The target is a cupin from cyanobacteria (Cyanophyceae), and the sequence used here may be just one domain of the protein. Its binding site combines a helical face, a strand and neighbouring loops, mixing aromatic side chains with charged ones.

Target sequence: MHHNWLVTDDGQYRPFGHPHSLEPGQYYRLYRFLTDVEDILATFHDDISRIEAITPLVRKLLSSSYWLKTTALTPDPEKGWASRDLYQEHEFPLTLQMVTWLPGPEIAPKTYDTWGILALVSGQMRHELGGPSLGVDPPQPEPFTQDLILNPGDVIAFTHHTRHRRITLGETPTVALALYGAPHLRP

The starting design is a 65-residue minibinder: MSKDTRKNLDFLKAIKKVLPQEATKEDYEESVGILESLIKKGVSYEDMRKAFKKIVDVLAKKDNQ

Co-folded model of the target and the binder:
Amino acid sequence: MHHNWLVTDDGQYRPFGHPHSLEPGQYYRLYRFLTDVEDILATFHDDISRIEAITPLVRKLLSSSYWLKTTALTPDPEKGWASRDLYQEHEFPLTLQMVTWLPGPEIAPKTYDTWGILALVSGQMRHELGGPSLGVDPPQPEPFTQDLILNPGDVIAFTHHTRHRRITLGETPTVALALYGAPHLRP
Amino acid sequence: MSKDTRKNLDFLKAIKKVLPQEATKEDYEESVGILESLIKKGVSYEDMRKAFKKIVDVLAKKDNQ
Repeated sequence: MHHNWLVTDDGQYRPFGHPHSLEPGQYYRLYRFLTDVEDILATFHDDISRIEAITPLVRKLLSSSYWLKTTALTPDPEKGWASRDLYQEHEFPLTLQMVTWLPGPEIAPKTYDTWGILALVSGQMRHELGGPSLGVDPPQPEPFTQDLILNPGDVIAFTHHTRHRRITLGETPTVALALYGAPHLRP
Repeated sequence: MSKDTRKNLDFLKAIKKVLPQEATKEDYEESVGILESLIKKGVSYEDMRKAFKKIVDVLAKKDNQ
């Protein structure tokens, strides 16, 4: 029912992860998530290993920490989005935030110089993926050739340099948890 | 103030924003007290983070009882 999608810089969507598994603990708190993620980052150094290890923890956190879902902000209508950092310190190497997007105009295409995980909590989003550039000279922006509809409970994760666009569908805001592999990123 | 002491104070400040949302008042005060005592003793930032991991292990066990 709930999907995990991985996008790499080769421009394709791939399902990833295990069948939905039970977590042995009844509760999984942000303070535990933070220490578990720290351990994963110390153990794995490539995007895919990090994404595969962290995604189950993101799901567990969202299923267990009700207050995170209630911290979503109402965006300024002119801006169309809002975000709130869930944890921040001077040495924190990640961006961890709740994001709200209003329905309406297409969000501009994004390319991050890091990996990321986006977990939908409510609303609906179309994710569009640019095709790979195959060394043409001069390089041209690739058209968006593939898409997916993301529903609440779905995760999309991406490696460095994936070019994509996110479009909020329907008449209700889209709310998600966003985790990026670098500090101080914006939705 | 040493570089590690400043890092430890910044870390404690961040933890104080998270723990009240997720721990009982008693657990919060005990955890913060431990971390404050370590800062007074001048522990390194690395040791401070290790101490927090131990506190989290204790809290996680309580959550699963």

Binder helices 1 and 3 lie against the target's helical residues from L30 to D39, the nearby R29 and W67, and the stretch from Y87 to E91. All structures and changes in binding below are computed, not measured. Every mutation is in the binder, and each variant is built on and compared with the current lead, the best design so far.

Would the E22L, D63K variant outcompete the starting design?

Prediction: No, it would plausibly lose badly, and it has no reliable docked structure. E22 in helix 1 hydrogen-bonds to the target's W67 and the backbone of L30 and Y31, which leucine's side chain cannot do. In helix 3, lysine replaces a salt bridge to the target's R29 with a like charge. Either mutation could be responsible.

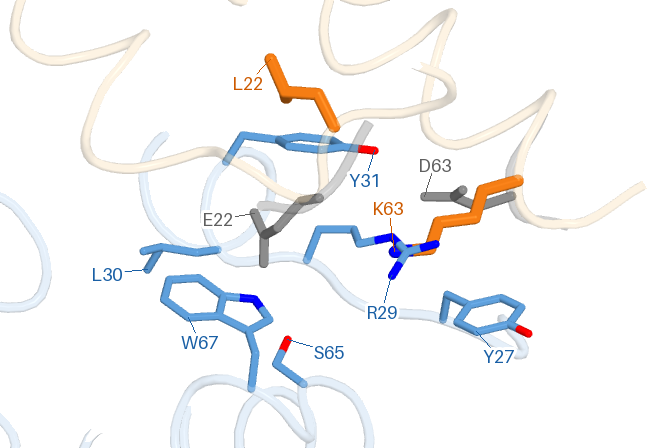
E22L and D63K, overlaid on the earlier pose near target R29, Y31 and W67, with old side chains gray, new ones orange and target residues blue. In every panel, a dashed line is a polar contact in that particular model; some don't hold up in repeat predictions, and the text doesn't count them.

What does A60R do to affinity?

Prediction: It lowers it sharply, leaving the binding mode uncertain. A60 in helix 3 only grazes the target's R32, so a long, positive side chain here probably brings crowding and repulsion.

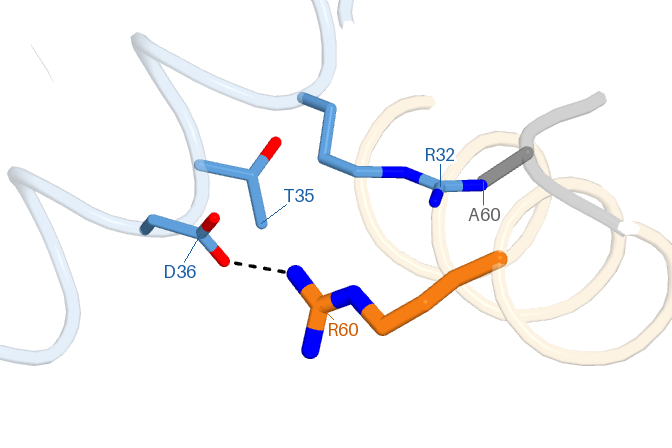
A60R beside target R32, T35 and D36.

Keep, cut or indifferent on E46K?

Prediction: Keep; binding improves, and this becomes the current lead. Neither side chain at this helix 3 position steadily touches the target, so contacts do not explain the gain. The charge reversal may suit the target's acidic residues from a distance.

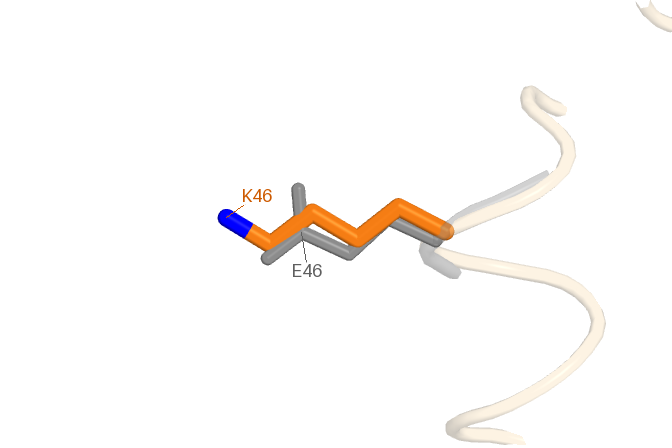
E46K, with no target residue close enough to draw.

Does the K7E, A14I variant retain less affinity than the current lead?

Prediction: Yes, far less, with no dependable pose. Both positions are in helix 1. K7 forms a salt bridge with the target's E91, which glutamate would repel. A14 sits against the target's Y87 and E89, where isoleucine may not fit. The two effects cannot be separated.

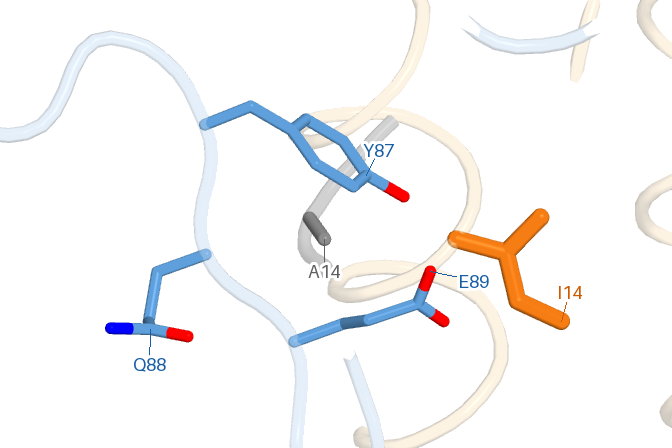
A14I, overlaid on the earlier pose near target Y87, Q88 and E89.

Would Y45K outcompete the current lead?

Prediction: No, it would probably fall far behind, and its placement is unresolved. Y45 in helix 3 hydrogen-bonds to the target's E89. Lysine looks like a natural partner for that acid, but the result suggests that tyrosine's rigid ring and positioned hydroxyl matter more than charge.

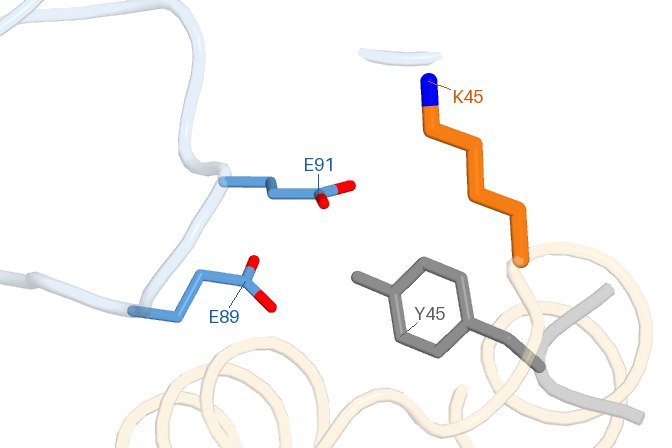
Y45K, overlaid on the earlier pose near target E89 and E91.

How does affinity respond to L59P with D63G?

Prediction: It drops steeply, and no convincing complex emerges. L59 rests on the target's Y31, while D63 hydrogen-bonds to that tyrosine and pairs with R29. Besides removing those side chains, proline and glycine may unravel the end of helix 3.

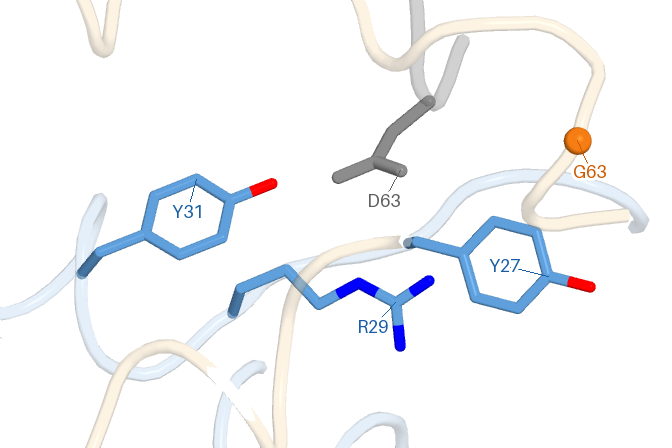
D63G, overlaid on the earlier pose near target Y27, R29 and Y31.

What is the call on K53F with V56I: keep, cut or indifferent?

Prediction: Cut; binding worsens greatly, and the docking is uncertain. Phenylalanine cannot replace K53's salt bridge to the target's D39. One helical turn along, V56 nestles against the target's Y31, R32 and T35, where even an extra methyl group might be too much.

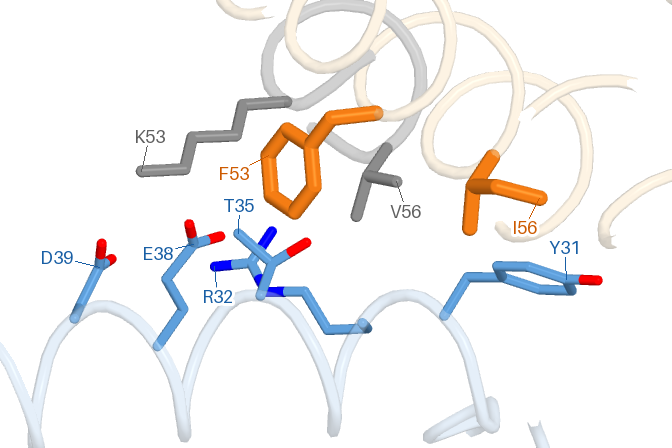
K53F and V56I near target Y31, R32, T35, E38 and D39.

Does the Q21K, A60D variant hold less affinity than the current lead?

Prediction: No, it holds more and takes over as the current lead. K21 in helix 1 lies against the target's W67, as glutamine did, and lysine can interact favorably with an aromatic ring. D60 only brushes the target's Y27 and R32, though its charge complements the arginine. Either could help, despite looser packing at binder K7 and D63.

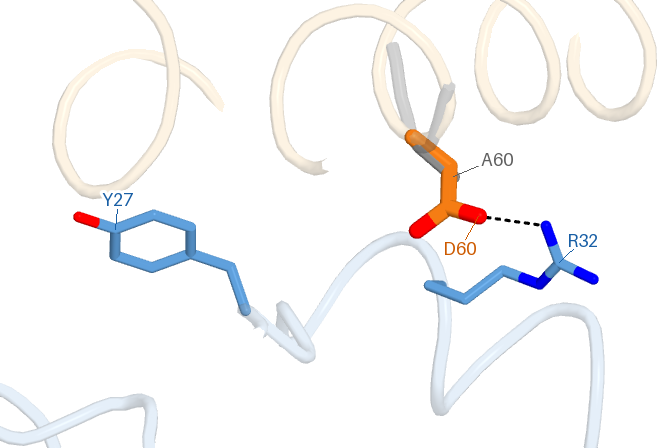
A60D beside target Y27 and R32.

Would V56Y beat the current lead?

Prediction: No, it would likely lose by a wide margin. Tyrosine touches the target's R29 and Y31 but gives up valine's contacts with R32 and T35. Meanwhile, Y31 trades binder L19 and E22 for F11 and I15 as packing partners. The large ring seems to force the interface to rearrange.

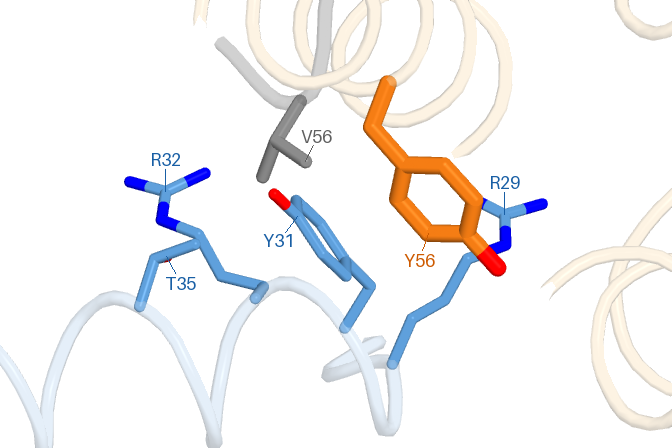
V56Y near target R29, Y31, R32 and T35.

What does D60E do to affinity?

Prediction: Nothing meaningful; affinity holds steady, and D60 stays. The longer glutamate forms a salt bridge with the target's R32, while binder E22 loses a hydrogen bond to the target's S65. Either acid appears acceptable here, and a new salt bridge need not bring a net gain.

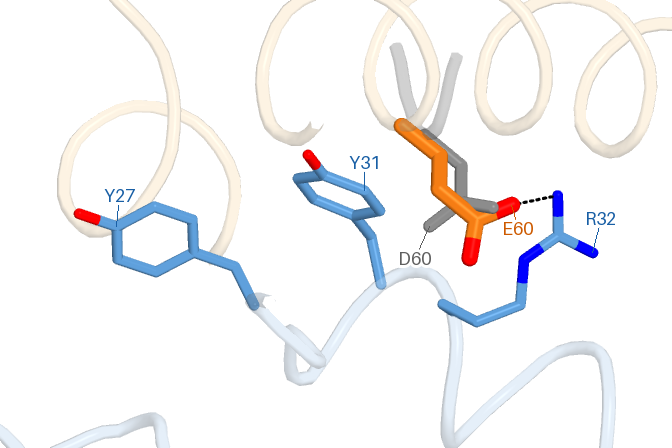
D60E beside target Y27, Y31 and R32.

Keep, cut or indifferent on F11G with V56I?

Prediction: Cut; binding is much weaker, with no trustworthy pose. F11 only skims the target's Y87 and E89, but glycine could destabilize helix 1. V56I again adds bulk against the target's Y31, R32 and T35. It has now appeared in two poor variants, but never alone, so its role remains unproven.

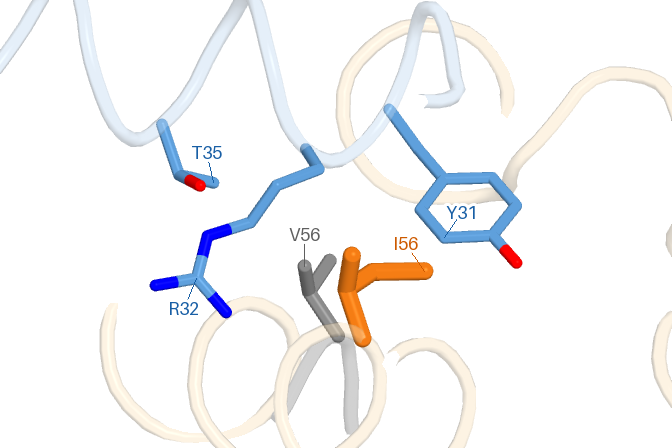
V56I, overlaid on the earlier pose near target Y31, R32 and T35.

Does F52I retain less affinity than the current lead?

Prediction: Yes, much less. F52 in helix 3 covers the target's T35, whereas isoleucine contacts Y31 instead. Binder L19 and E22 lose their packing against Y31, as with V56Y, and E22 also loses its bond to that residue's backbone. Being hydrophobic is apparently not enough: the ring's shape seems to keep the helices seated.

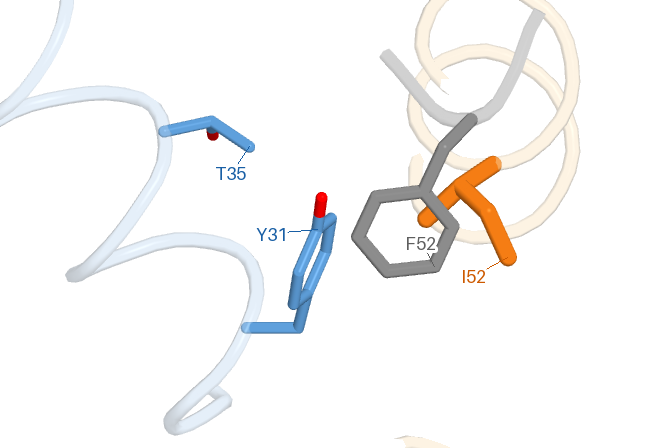
F52I near target Y31 and T35.

Would the L19F, R49H variant outcompete the current lead?

Prediction: No, it would plausibly trail far behind. F19 in helix 1 keeps leucine's contact with the target's Y31. In helix 3, R49 forms salt bridges with the target's E38 and E89, while the shorter, mostly neutral histidine only hydrogen-bonds to E38. That loss is the likelier cause, though L19F may contribute.

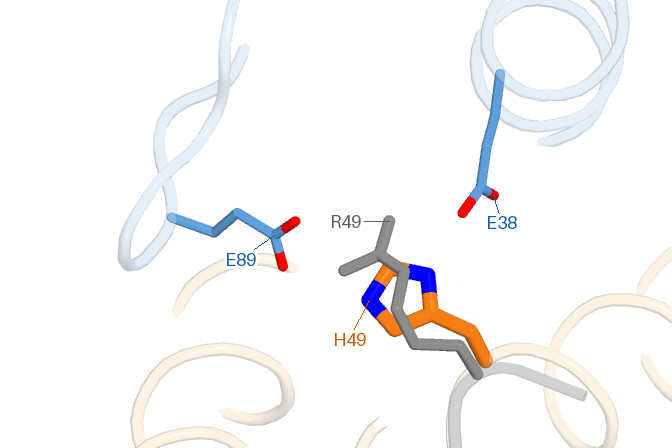
R49H near target E38 and E89.

What happens to affinity with E36K and K54E?

Prediction: It falls heavily. Neither position, in helices 2 and 3 respectively, steadily touches the target before or after. Small shifts at binder K7 and E22 offer no clear explanation. The charge swaps may disturb the binder's own fold.

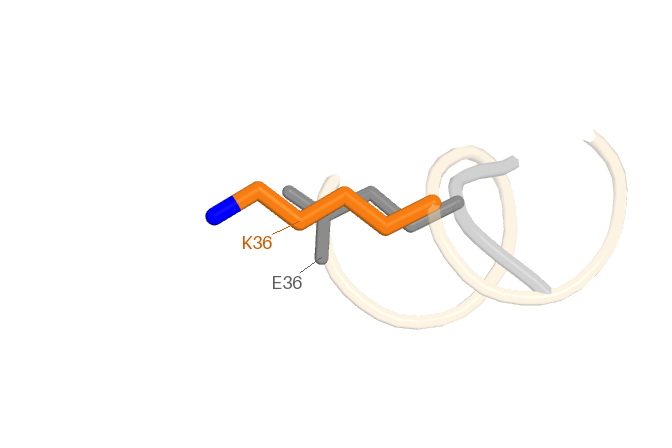
E36K, with no target residue within drawing range.

What is the call on A23V with D63E: keep, cut or indifferent?

Prediction: Keep; binding improves, making this the current lead. In the loop after helix 1, V23 reaches the target's Y31, where alanine made no steady contact. E63 preserves the salt bridge to the target's R29 but lets go of Y27 and Y31. Helix 1 also shifts its contacts, with D10 now against the target's E89. The added hydrophobic contact is an appealing explanation, but neither mutation is tested alone.

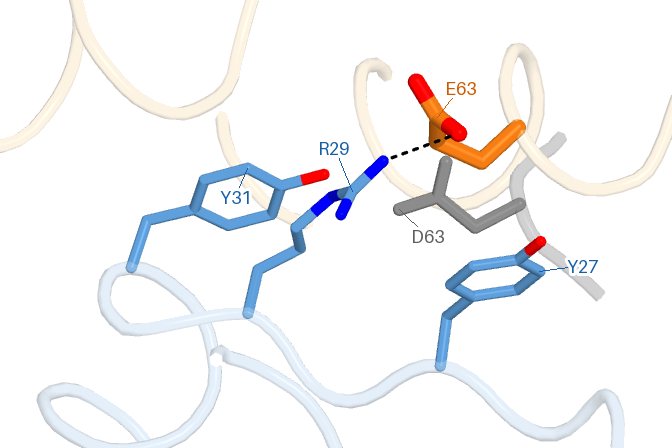
D63E near target Y27, R29 and Y31.

Does the D10T, R49D variant retain less affinity than the current lead?

Prediction: Yes, far less, and no clear pose is found. Although D10 sits near a like charge, it hydrogen-bonds to the target's H90, which threonine may not manage. R49D puts an acid where arginine bridged the target's E38 and E89 and hydrogen-bonded to Y87. Repulsion there could outweigh any relief at position 10.

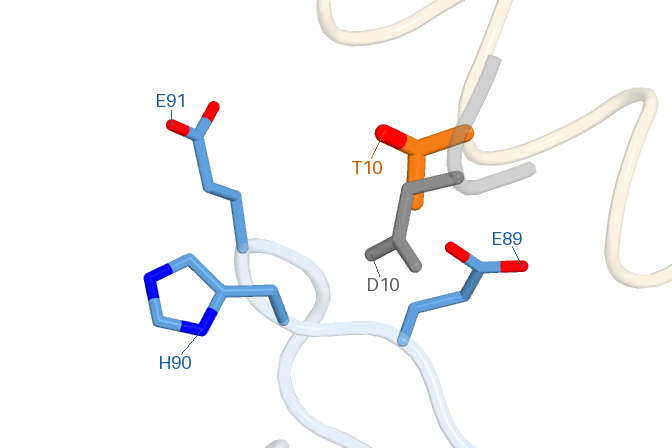
D10T near target E89, H90 and E91.

Would the K7N, K53Y variant win against the current lead?

Prediction: No, it would plausibly lose. N7 gives up the salt bridge to the target's E91 and only grazes H90. Y53 lies along the target's T35, E38 and D39 and hydrogen-bonds to them, but lysine's salt bridge to D39 is gone. Neutral contacts apparently do not make up for the lost charge pairs.

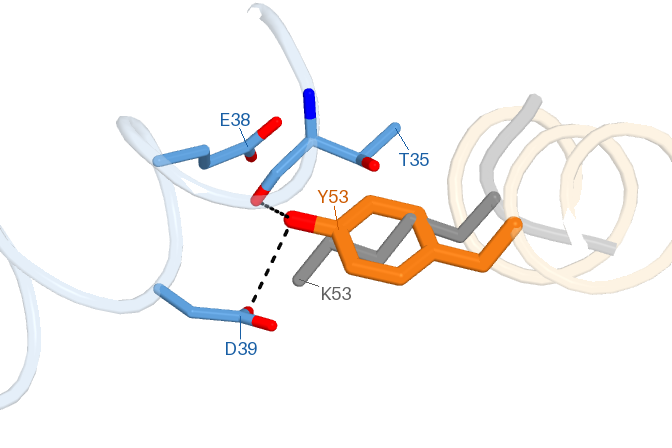
K53Y near target T35, E38 and D39.

What does K3L do to affinity?

Prediction: Nothing of note, so K3 stays. At the start of helix 1, both lysine and leucine make only glancing contact with the target's E91, which probably explains the tolerance.

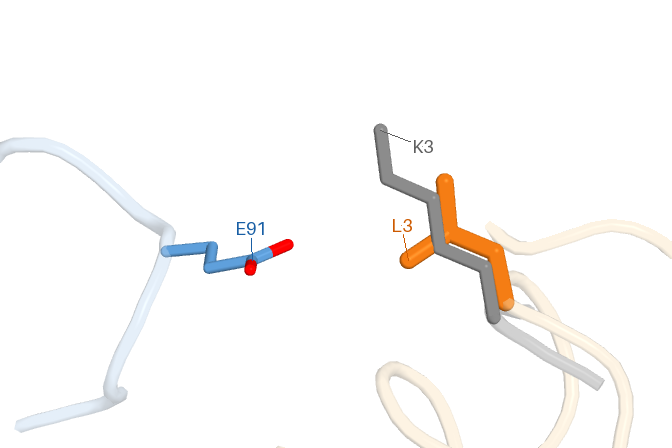
K3L near target E91.

The best design overall carries Q21K, A23V, E46K, A60D and D63E. It is predicted to bind far better than the starting design, with a confidently modelled interface.

Final sequence: MSKDTRKNLDFLKAIKKVLPKEVTKEDYEESVGILESLIKKGVSYKDMRKAFKKIVDVLDKKENQ

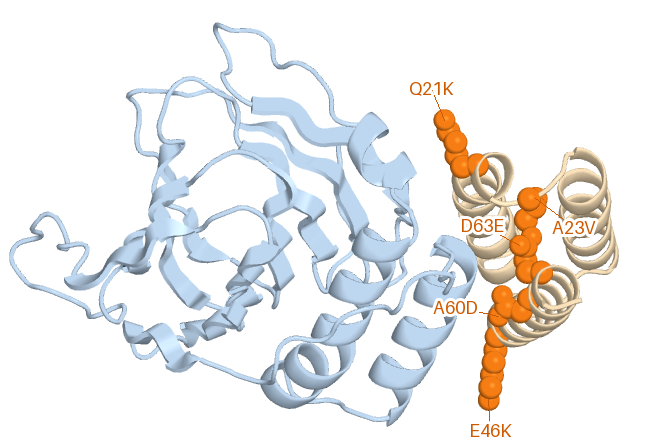
The final complex, with the target pale blue, the binder pale orange and the side chains that differ from the start as orange spheres.

The predictions favor a closely fitted hydrophobic center on the target's Y31 and T35. Binder V18, L19, V23, V56 and L59 surround Y31, while F52 covers T35. Keep position 52 aromatic and position 56 compact. Beside this center, E22 offers an acid to the backbone of the target's L30 and Y31, and K21 rests on W67.

Around that center, the predictions favor complementary charges. Binder K7, R49 and K53 meet the target's acidic E91, E38, E89 and D39, with Y45 adding a hydrogen bond to E89. Binder D57, D60 and E63 meet the basic R32 and R29. Several of these positions change only in pairs or not at all, so their individual importance is inferred.

The models argue against arginine at 60, lysine at 45, a large ring at 56 and isoleucine at 52. More tentatively, they discourage removing established salt bridges or putting proline or glycine in the binding helices. Residues away from the interface deserve care too, since charge reversals there move predicted binding in both directions.